Interviewer: The starting design is an antibody Fv against glutaredoxin from Atlauavirus.

The target sequence: MYTLYSKLNCSHCKAIENVFDLKNIPYTKKTLGLDFTKVEFMEQFGRTTFPRVVSNEGVVLGGASETVKILKEQGIL

The starting design: VH: QVQLVQSGSEVKKPGASVTVSCKASGYTFTKRGIHWVRQAPGQGLEWIGWINPANGETNYGQKFEDRVSMTRETSISTAYMELRSLRSDDTAVYYCLTLPFSPNSLNAYWGQGTLVTVSS VL: DIQMTQSPSTLSASVGDRVTITCRASQTIYIQLAWYQQKPGKAPNILIYKASNLINGVPARFSGGGSGTEFTLTISGLQPDDFATYYCQQLYSVHLTFGQGTKVEIK

A model of the two together, with the target as the first chain:
């Protein structure tokens, strides 16, 4: 199960959500302001952009494009 | 138990620099950001900046951007704040702190404070 | 930066009173607000995080509420130990900001 760190009005966030939904990949979505703060995001990921996807084992896959690439290489997509 | 222990008080002349240290214990130093806040006598709390100990990234308040440097030494779990070109209105108690970061461990921890007095 | 405005600046009350302190943010911070108590010569102590979650060990007479831009701290049945200065702090943005403080004084 993956964790998606997202924010409102984020096209790349929606894109990876759509991929996960379409492929029935289980995930939990966390939303900036509701579930975490900008400081918490930066402490976990450094200075970077939304989204960030993390595996159940705690491995950071990256943003939407990086996540799709990795999951294709692993045969999940 | 989480502890933040700061260096002792300082007396400085205008134009000098001061460095305040903040040694952390009781948690993994690189997992929590260190914020610096000051409080002038009889005044409220003013945020100065933040450092991510894992990678050294910083963010400074606009008022301090040209005069402050925040660093850390991960091997001794210590953060540092240097304030340069001191003026008399920099007289304050300076605090380091961590913010709450999980639902079950939501305390903010503050250092004991360091009084910096700037006078001619 | 997100401005935090507390009211009132000073509040006079008696032991046993119910007091309410208000904190207003210049933009939405969702629920990302903390409340602190500070006594003279001491560092602040956190009371409430994420608007309404009481920190472990804080007396139940303290409660927090609100979301978005308007928040409250309420002390029900004020005790002698509660005469102090209270600050709100937004946790939402990187550039953290505090309210200017509310001093609760004995009447």
């Amino acid at each position: 199960m993956y964790t998606l760190y997202s924010k409102l009005n984020c096209s790349h966030c929606k894109a990876i959500e759509n991929v996960f939904d379409l492929k029935n990949i289980p995930y939990t979505k966390k939303t900036l302001g509701l579930d975490f703060t900008k400081v918490e995001f930066m402490e976990q990921f450094g200075r970077t952009t939304f989204p960030r996807v993390v595996s159940n084992e705690g491995v950071v896959l990256g943003g939407a494009s990086e996540t799709v690439k990795i999951l294709k290489e692993q045969g999940i997509l | 138990q989480v502890q933040l222990v700061q260096s002792g008080s300082e007396v400085k002349k205008p134009g000098a620099s001061v460095t305040v240290s903040c040694k952390a214990s009781g948690y993994t130093f690189t997992k929590r950001g260190i914020h610096w806040v000051r409080q002038a006598p009889g005044q409220g709390l003013e945020w100065i900046g933040w450092i991510n100990p894992a990678n050294g990234e910083t963010n400074y308040g606009q008022k301090f951007e040209d005069r402050v440097s925040m660093t850390r030494e991960t091997s001794i779990s210590t953060a540092y704040m240097e304030l340069r070109s001191l003026r008399s209105d920099d007289t304050a108690v300076y605090y380091c702190l961590t913010l709450p970061f999980s639902p079950n461990s939501l305390n903010a921890y503050w250092g004991q404070g360091t009084l910096v007095t700037v006078s001619s | 930066d997100i401005q935090m405005t507390q009211s009132p600046s000073t509040l006079s009350a008696s032991v046993g009173d119910r007091v309410t302190i208000t904190c207003r943010a210049s933009q939405t911070i969702y629920i990302q607000l903390a409340w602190y108590q500070q006594k003279p010569g001491k560092a602040p102590n956190i009371l409430i995080y994420k608007a309404s979650n009481l920190i472990n060990g804080v007396p139940a007479r303290f409660s927090g509420g609100g979301s978005g831009t308007e928040f409250t701290l309420t002390i029900s049945g004020l005790q002698p130990d509660d005469f102090a200065t209270y600050y709100c702090q937004q946790l939402y943005s990187v550039h953290l900001t505090f309210g200017q403080g509310t001093k609760v004084e004995i009447k």

How does it sit?

Designer: All structures and binding outcomes here are computed, not measured. Binder residues carry HC or LC for heavy or light chain, numbered sequentially along each; unprefixed residues are the target's. HC W50 lies against a helix at V39, M42 and E43, while HC E57, HC T58 and HC N59 hydrogen-bond to R47. LC Y30 and LC Q32 cover the loop around G33. Each design is compared with the best so far, the template.

Interviewer: What happens with HC E57->S and HC N59->Y?

Designer: HC E57 rests against G46 and R47, bonding to the latter's backbone, and HC N59 also bonds to R47. The pair is predicted to diminish binding greatly. No reliable pose emerges, so disruption around R47 is only a plausible cause.

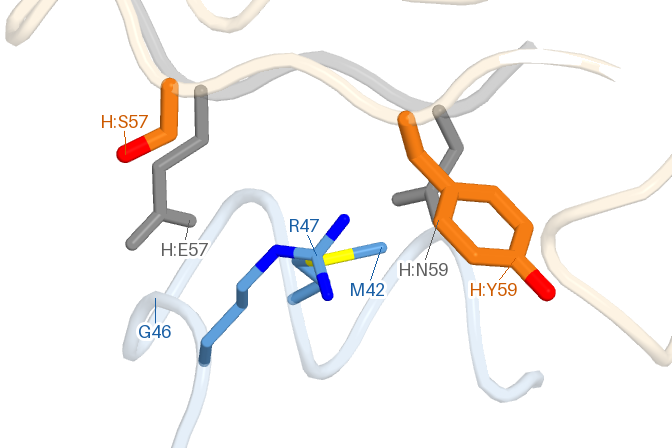
HC E57->S and HC N59->Y near M42, G46 and R47, with old side chains gray, new ones orange and target residues blue. Here and below, any dashes link polar atoms that lie close in one sampled model; the discussion ignores those that don't recur across predictions.

Interviewer: And HC E57->D with LC Q32->M and LC V94->L?

Designer: HC E57 has that backbone bond to R47, LC Q32 touches T37 and bonds to the G33 backbone, and LC V94 touches K38. This design is predicted to boost binding greatly and becomes the template. HC D57 meets M42 and forms a salt bridge with R47, LC M32 lies along G33 through T37, and LC L94 adds V39. LC I31 and LC K50 gain hydrogen bonds to the backbones of G33 and D35, respectively. Charge pairing and a closer loop fit probably help, though no single mutation can take the credit.

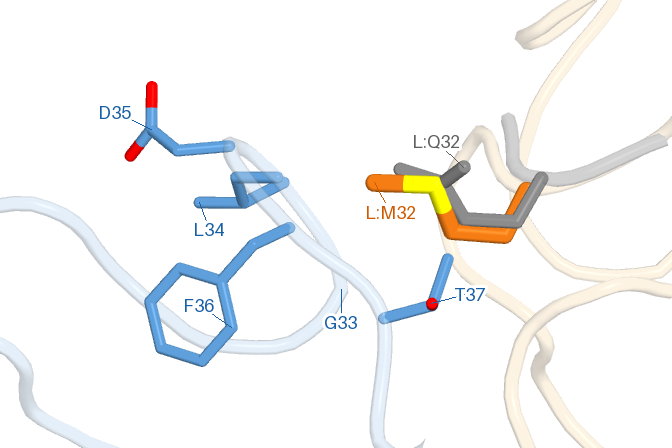
LC Q32->M beside the target loop from G33 to T37.

Interviewer: What about HC N104->D?

Designer: HC N104, in CDR-H3, has no lasting contact with the target. Predicted binding is essentially unchanged, and the template stays. The aspartate finds no partner either, which probably explains why its charge matters little.

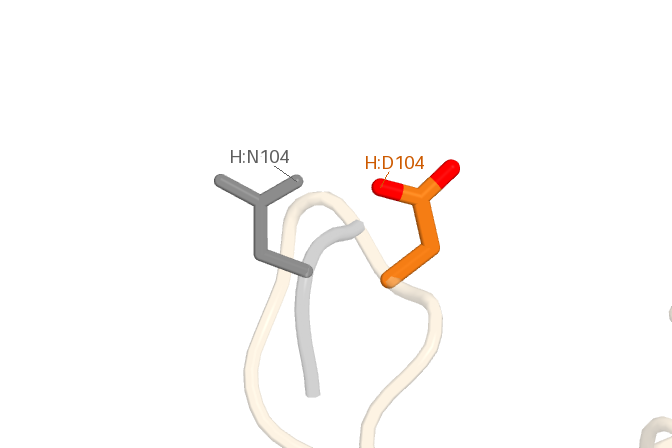
HC N104->D, with the old binder overlaid on the new pose and no target residue near enough to draw.

Interviewer: How does HC W50->V fare?

Designer: The tryptophan, in CDR-H2, spans V39, M42 and E43 and hydrogen-bonds to E43. Valine is predicted to diminish binding sharply. The complex has no dependable pose, but a small branched side chain presumably cannot cover the helix as the broad ring does, and it offers no hydrogen bond.

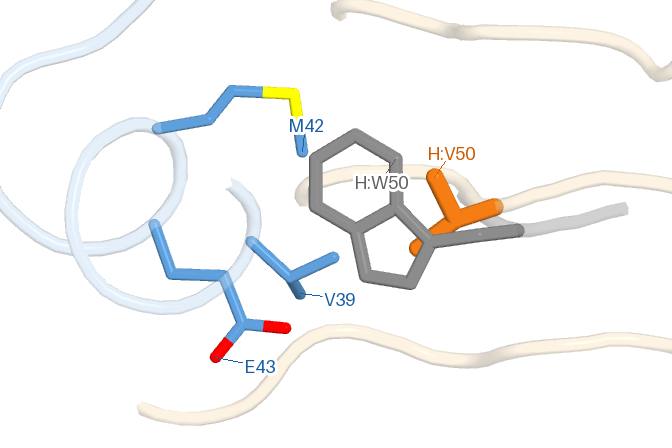
HC W50->V with target V39, M42 and E43.

Interviewer: And HC D57->Q with HC F101->H?

Designer: HC D57 touches M42 and pairs with R47, while HC F101 grazes E40 and E43. Together they are predicted to diminish binding. HC Q57 keeps M42 but loses the salt bridge, HC H101 remains peripheral, and a bridge between LC K50 and E40 also disappears. Lost charge pairing is the likely cost.

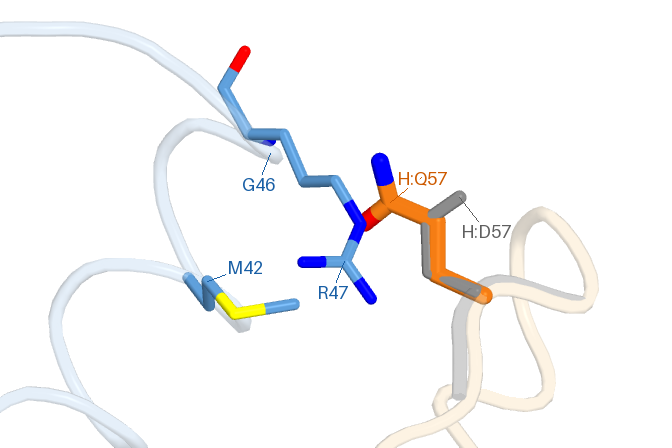
HC D57->Q with target M42, G46 and R47.

Interviewer: What about HC N52->E with HC D57->N?

Designer: HC N52 only brushes M42 and E43, and HC D57 holds the bridge to R47. This combination is predicted to diminish binding severely, leaving no trustworthy pose. It removes a negative charge beside R47 and adds one near E43, and either could hurt.

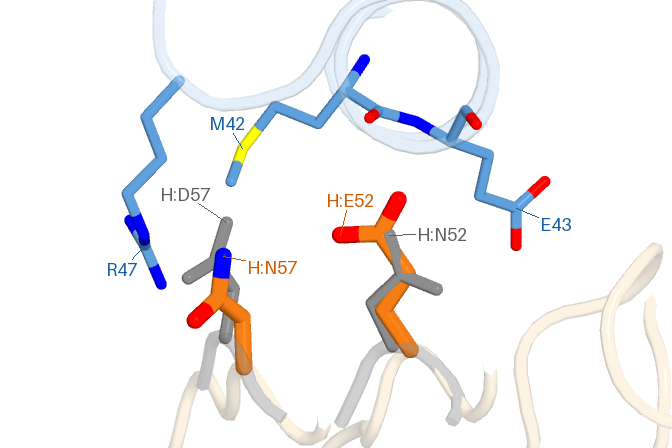
HC N52->E and HC D57->N with target M42, E43 and R47.

Interviewer: What do HC G33->R and HC T58->S do?

Designer: Both original residues hydrogen-bond through their backbones, HC G33 to E43 and HC T58 to R47. The mutations are predicted to diminish binding greatly. No clear pose remains to inspect. Arginine could complement E43 in charge, but may not fit where glycine sat, and the serine may contribute too.

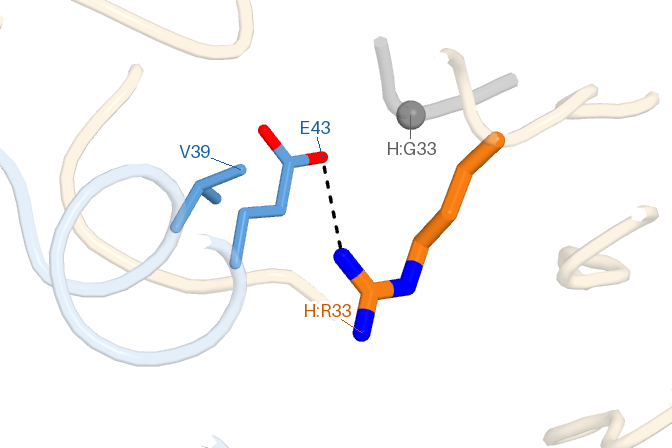
HC G33->R with target V39 and E43.

Interviewer: And HC F101->W with LC K50->W?

Designer: HC F101 skims E40 and E43, while LC K50, in CDR-L2, bonds to the D35 backbone and pairs with E40. The design is predicted to diminish binding steeply, and its placement is uncertain. Tryptophan cannot replace the lysine's charge, and the bulky rings might crowd the interface.

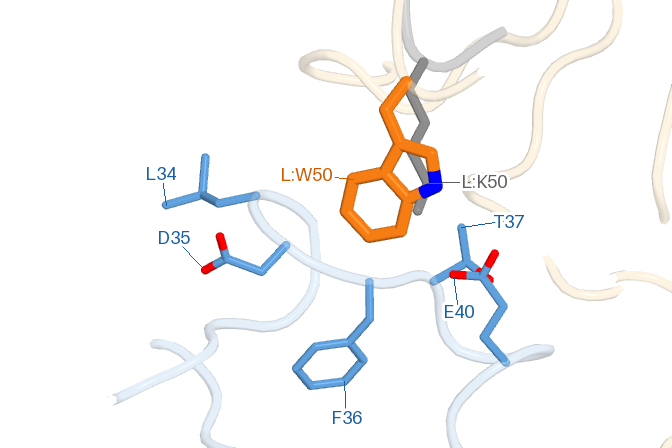
LC K50->W with target L34 through T37 and E40.

Interviewer: What about HC D57->N alone?

Designer: The aspartate sits against M42 and bridges to R47. Its neutral counterpart is predicted to diminish binding greatly. HC N57 keeps no stable target contact. Since the two are nearly the same size, charge is probably what counts. The starting glutamate had that charge without the bridge, so reach may matter too.

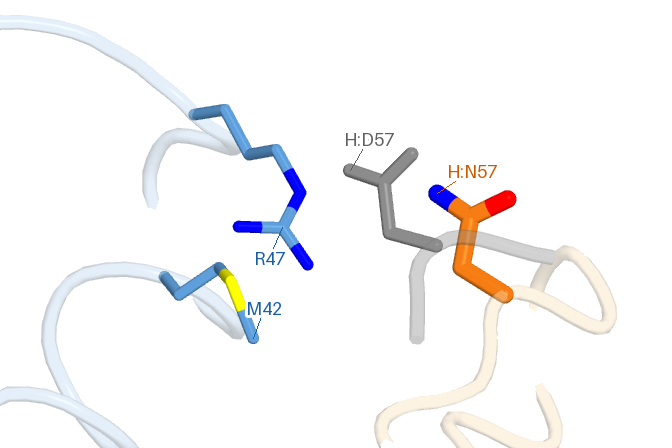
HC D57->N with target M42 and R47.

Interviewer: How do LC Y30->L and LC K50->T fare?

Designer: LC Y30 lies against L8, G33 and L34, and LC K50 engages D35 and E40. The pair is predicted to diminish binding. Leucine keeps the tyrosine's partners, but threonine loses hold of the target, and LC Y92 stops packing against K38. Losing the long, charged lysine seems the likelier cause.

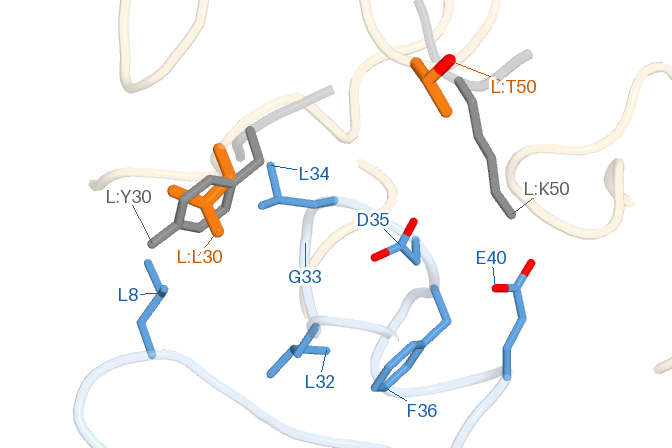
LC Y30->L and LC K50->T with target residues including L8, G33, L34, D35 and E40.

Interviewer: And LC S93->A with LC L96->V?

Designer: Both lie in CDR-L3, where LC S93 lightly touches K38 and V39, and LC L96 just reaches V39. Trimming them is predicted to diminish binding greatly. The replacements keep the same faint contacts, while the bridge from LC K50 to E40 is lost. The local contacts don't explain so large an effect.

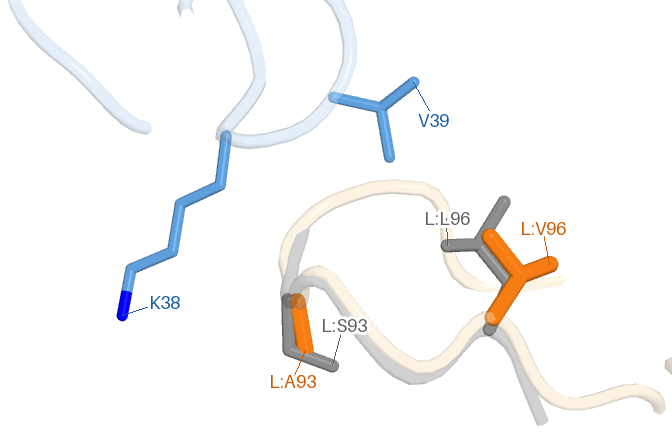
LC S93->A and LC L96->V with target K38 and V39.

Interviewer: What about HC P53->A with LC L94->I?

Designer: HC P53 has no persistent target contact, and LC L94 rests on K38 and V39. This design is predicted to boost binding and becomes the template. HC N59 regains its bond to R47, although LC I94 touches only K38, and LC Y92 loses its packing and backbone bond there. These mixed changes give no clear explanation; alanine may let CDR-H2 settle differently.

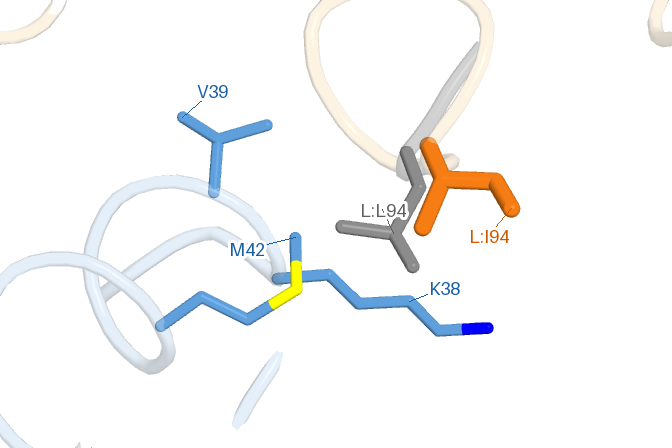
LC L94->I with target K38, V39 and M42.

Interviewer: And HC P100->I with LC I94->L?

Designer: HC P100 grazes E40, and LC I94 touches K38. The pair is predicted to boost binding, and both carry forward. HC I100 has no steady partner, but the restored leucine reaches K38, V39 and M42. HC H35 and LC L96 close onto V39, and HC F101 meets T37, while HC W50 lets go of E43 and HC N59 loses its R47 bond. Replacing proline may reshape CDR-H3 and improve the surrounding fit. Neither this design nor the previous one isolates leucine against isoleucine.

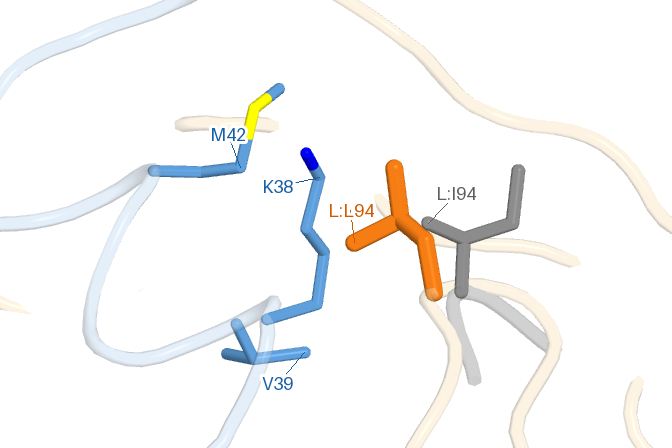
LC I94->L with target K38, V39 and M42.

Interviewer: What happens with LC S93->P and LC L94->Q?

Designer: LC S93 brushes K38, and LC L94 covers K38, V39 and M42. These mutations are predicted to diminish binding, so the template stays. Proline still brushes K38, while glutamine only skims K38, M42 and R47. A polar amide probably suits this greasy patch less well, though proline could also strain the loop.

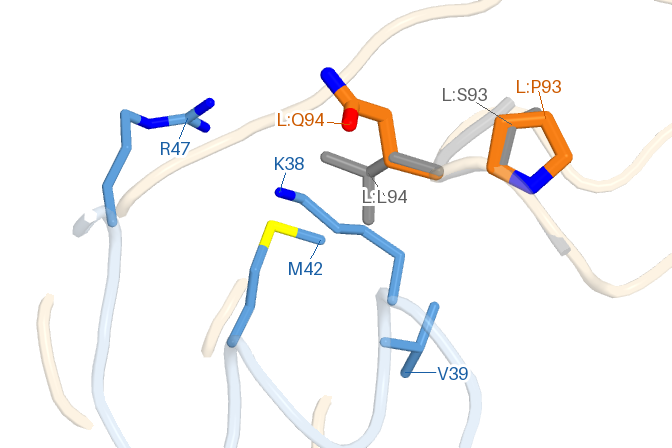
LC S93->P and LC L94->Q with target K38, V39, M42 and R47.

Interviewer: And HC N52->L?

Designer: The asparagine makes only glancing contact with M42 and E43. Leucine is predicted to boost binding and is kept. It packs against both, HC R32 gains a salt bridge to E43, HC W50 returns to E43 and HC D57 to M42, while HC F101 leaves T37. A nonpolar side chain probably suits M42 and the carbon stem of E43 better than asparagine or the earlier glutamate.

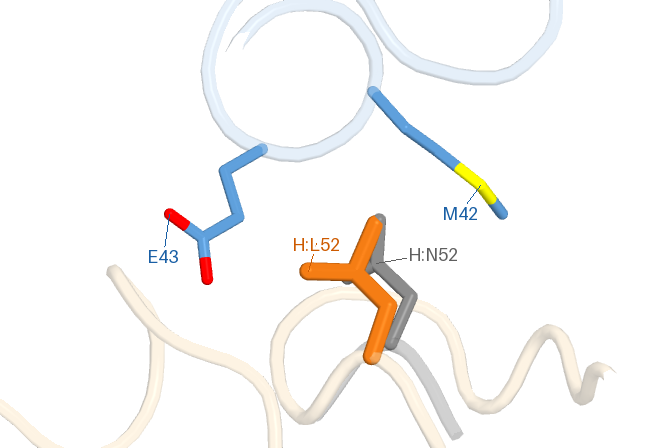
HC N52->L with target M42 and E43.

Interviewer: Which design is best overall?

Designer: That one, which combines HC N52->L, HC P53->A, HC E57->D, HC P100->I, LC Q32->M and LC V94->L. Together they are predicted to boost binding greatly over the start, with a confidently modelled interface.

Its sequence: VH: QVQLVQSGSEVKKPGASVTVSCKASGYTFTKRGIHWVRQAPGQGLEWIGWILAANGDTNYGQKFEDRVSMTRETSISTAYMELRSLRSDDTAVYYCLTLIFSPNSLNAYWGQGTLVTVSS VL: DIQMTQSPSTLSASVGDRVTITCRASQTIYIMLAWYQQKPGKAPNILIYKASNLINGVPARFSGGGSGTEFTLTISGLQPDDFATYYCQQLYSLHLTFGQGTKVEIK

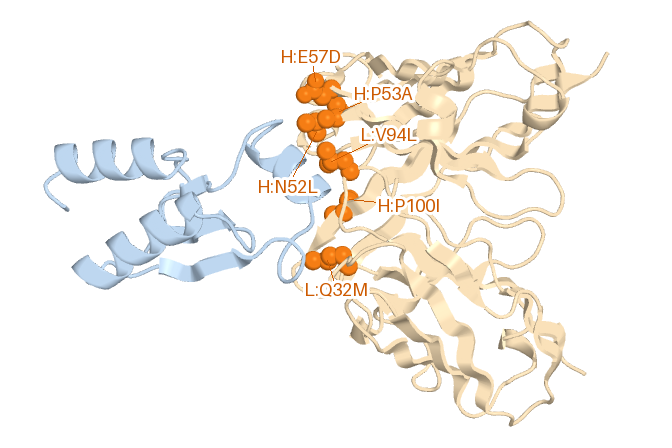
The whole final complex, with the target pale blue, the binder pale orange and side chains that differ from the start as orange spheres.

Interviewer: What does this target want from a binder?

Designer: The predictions favor nonpolar cover over the helix around V39 and M42, with complementary charges at its edges. Single mutations give the clearest support to a broad ring at HC W50, a hydrophobic side chain at HC L52 and a short acid at HC D57, facing R47.

Combined mutations suggest an aliphatic residue at LC L94, a flexible nonpolar LC M32 along the G33 to T37 loop, and a long, positive LC K50 near D35 and E40. Replacing the prolines at HC 53 and HC 100 may help indirectly.

The predictions argue against neutralizing HC D57 or shrinking HC W50. More tentatively, they disfavor bulk at HC G33, an acid at HC 52, a polar residue at LC 94, and trimming LC S93 and LC L96 together.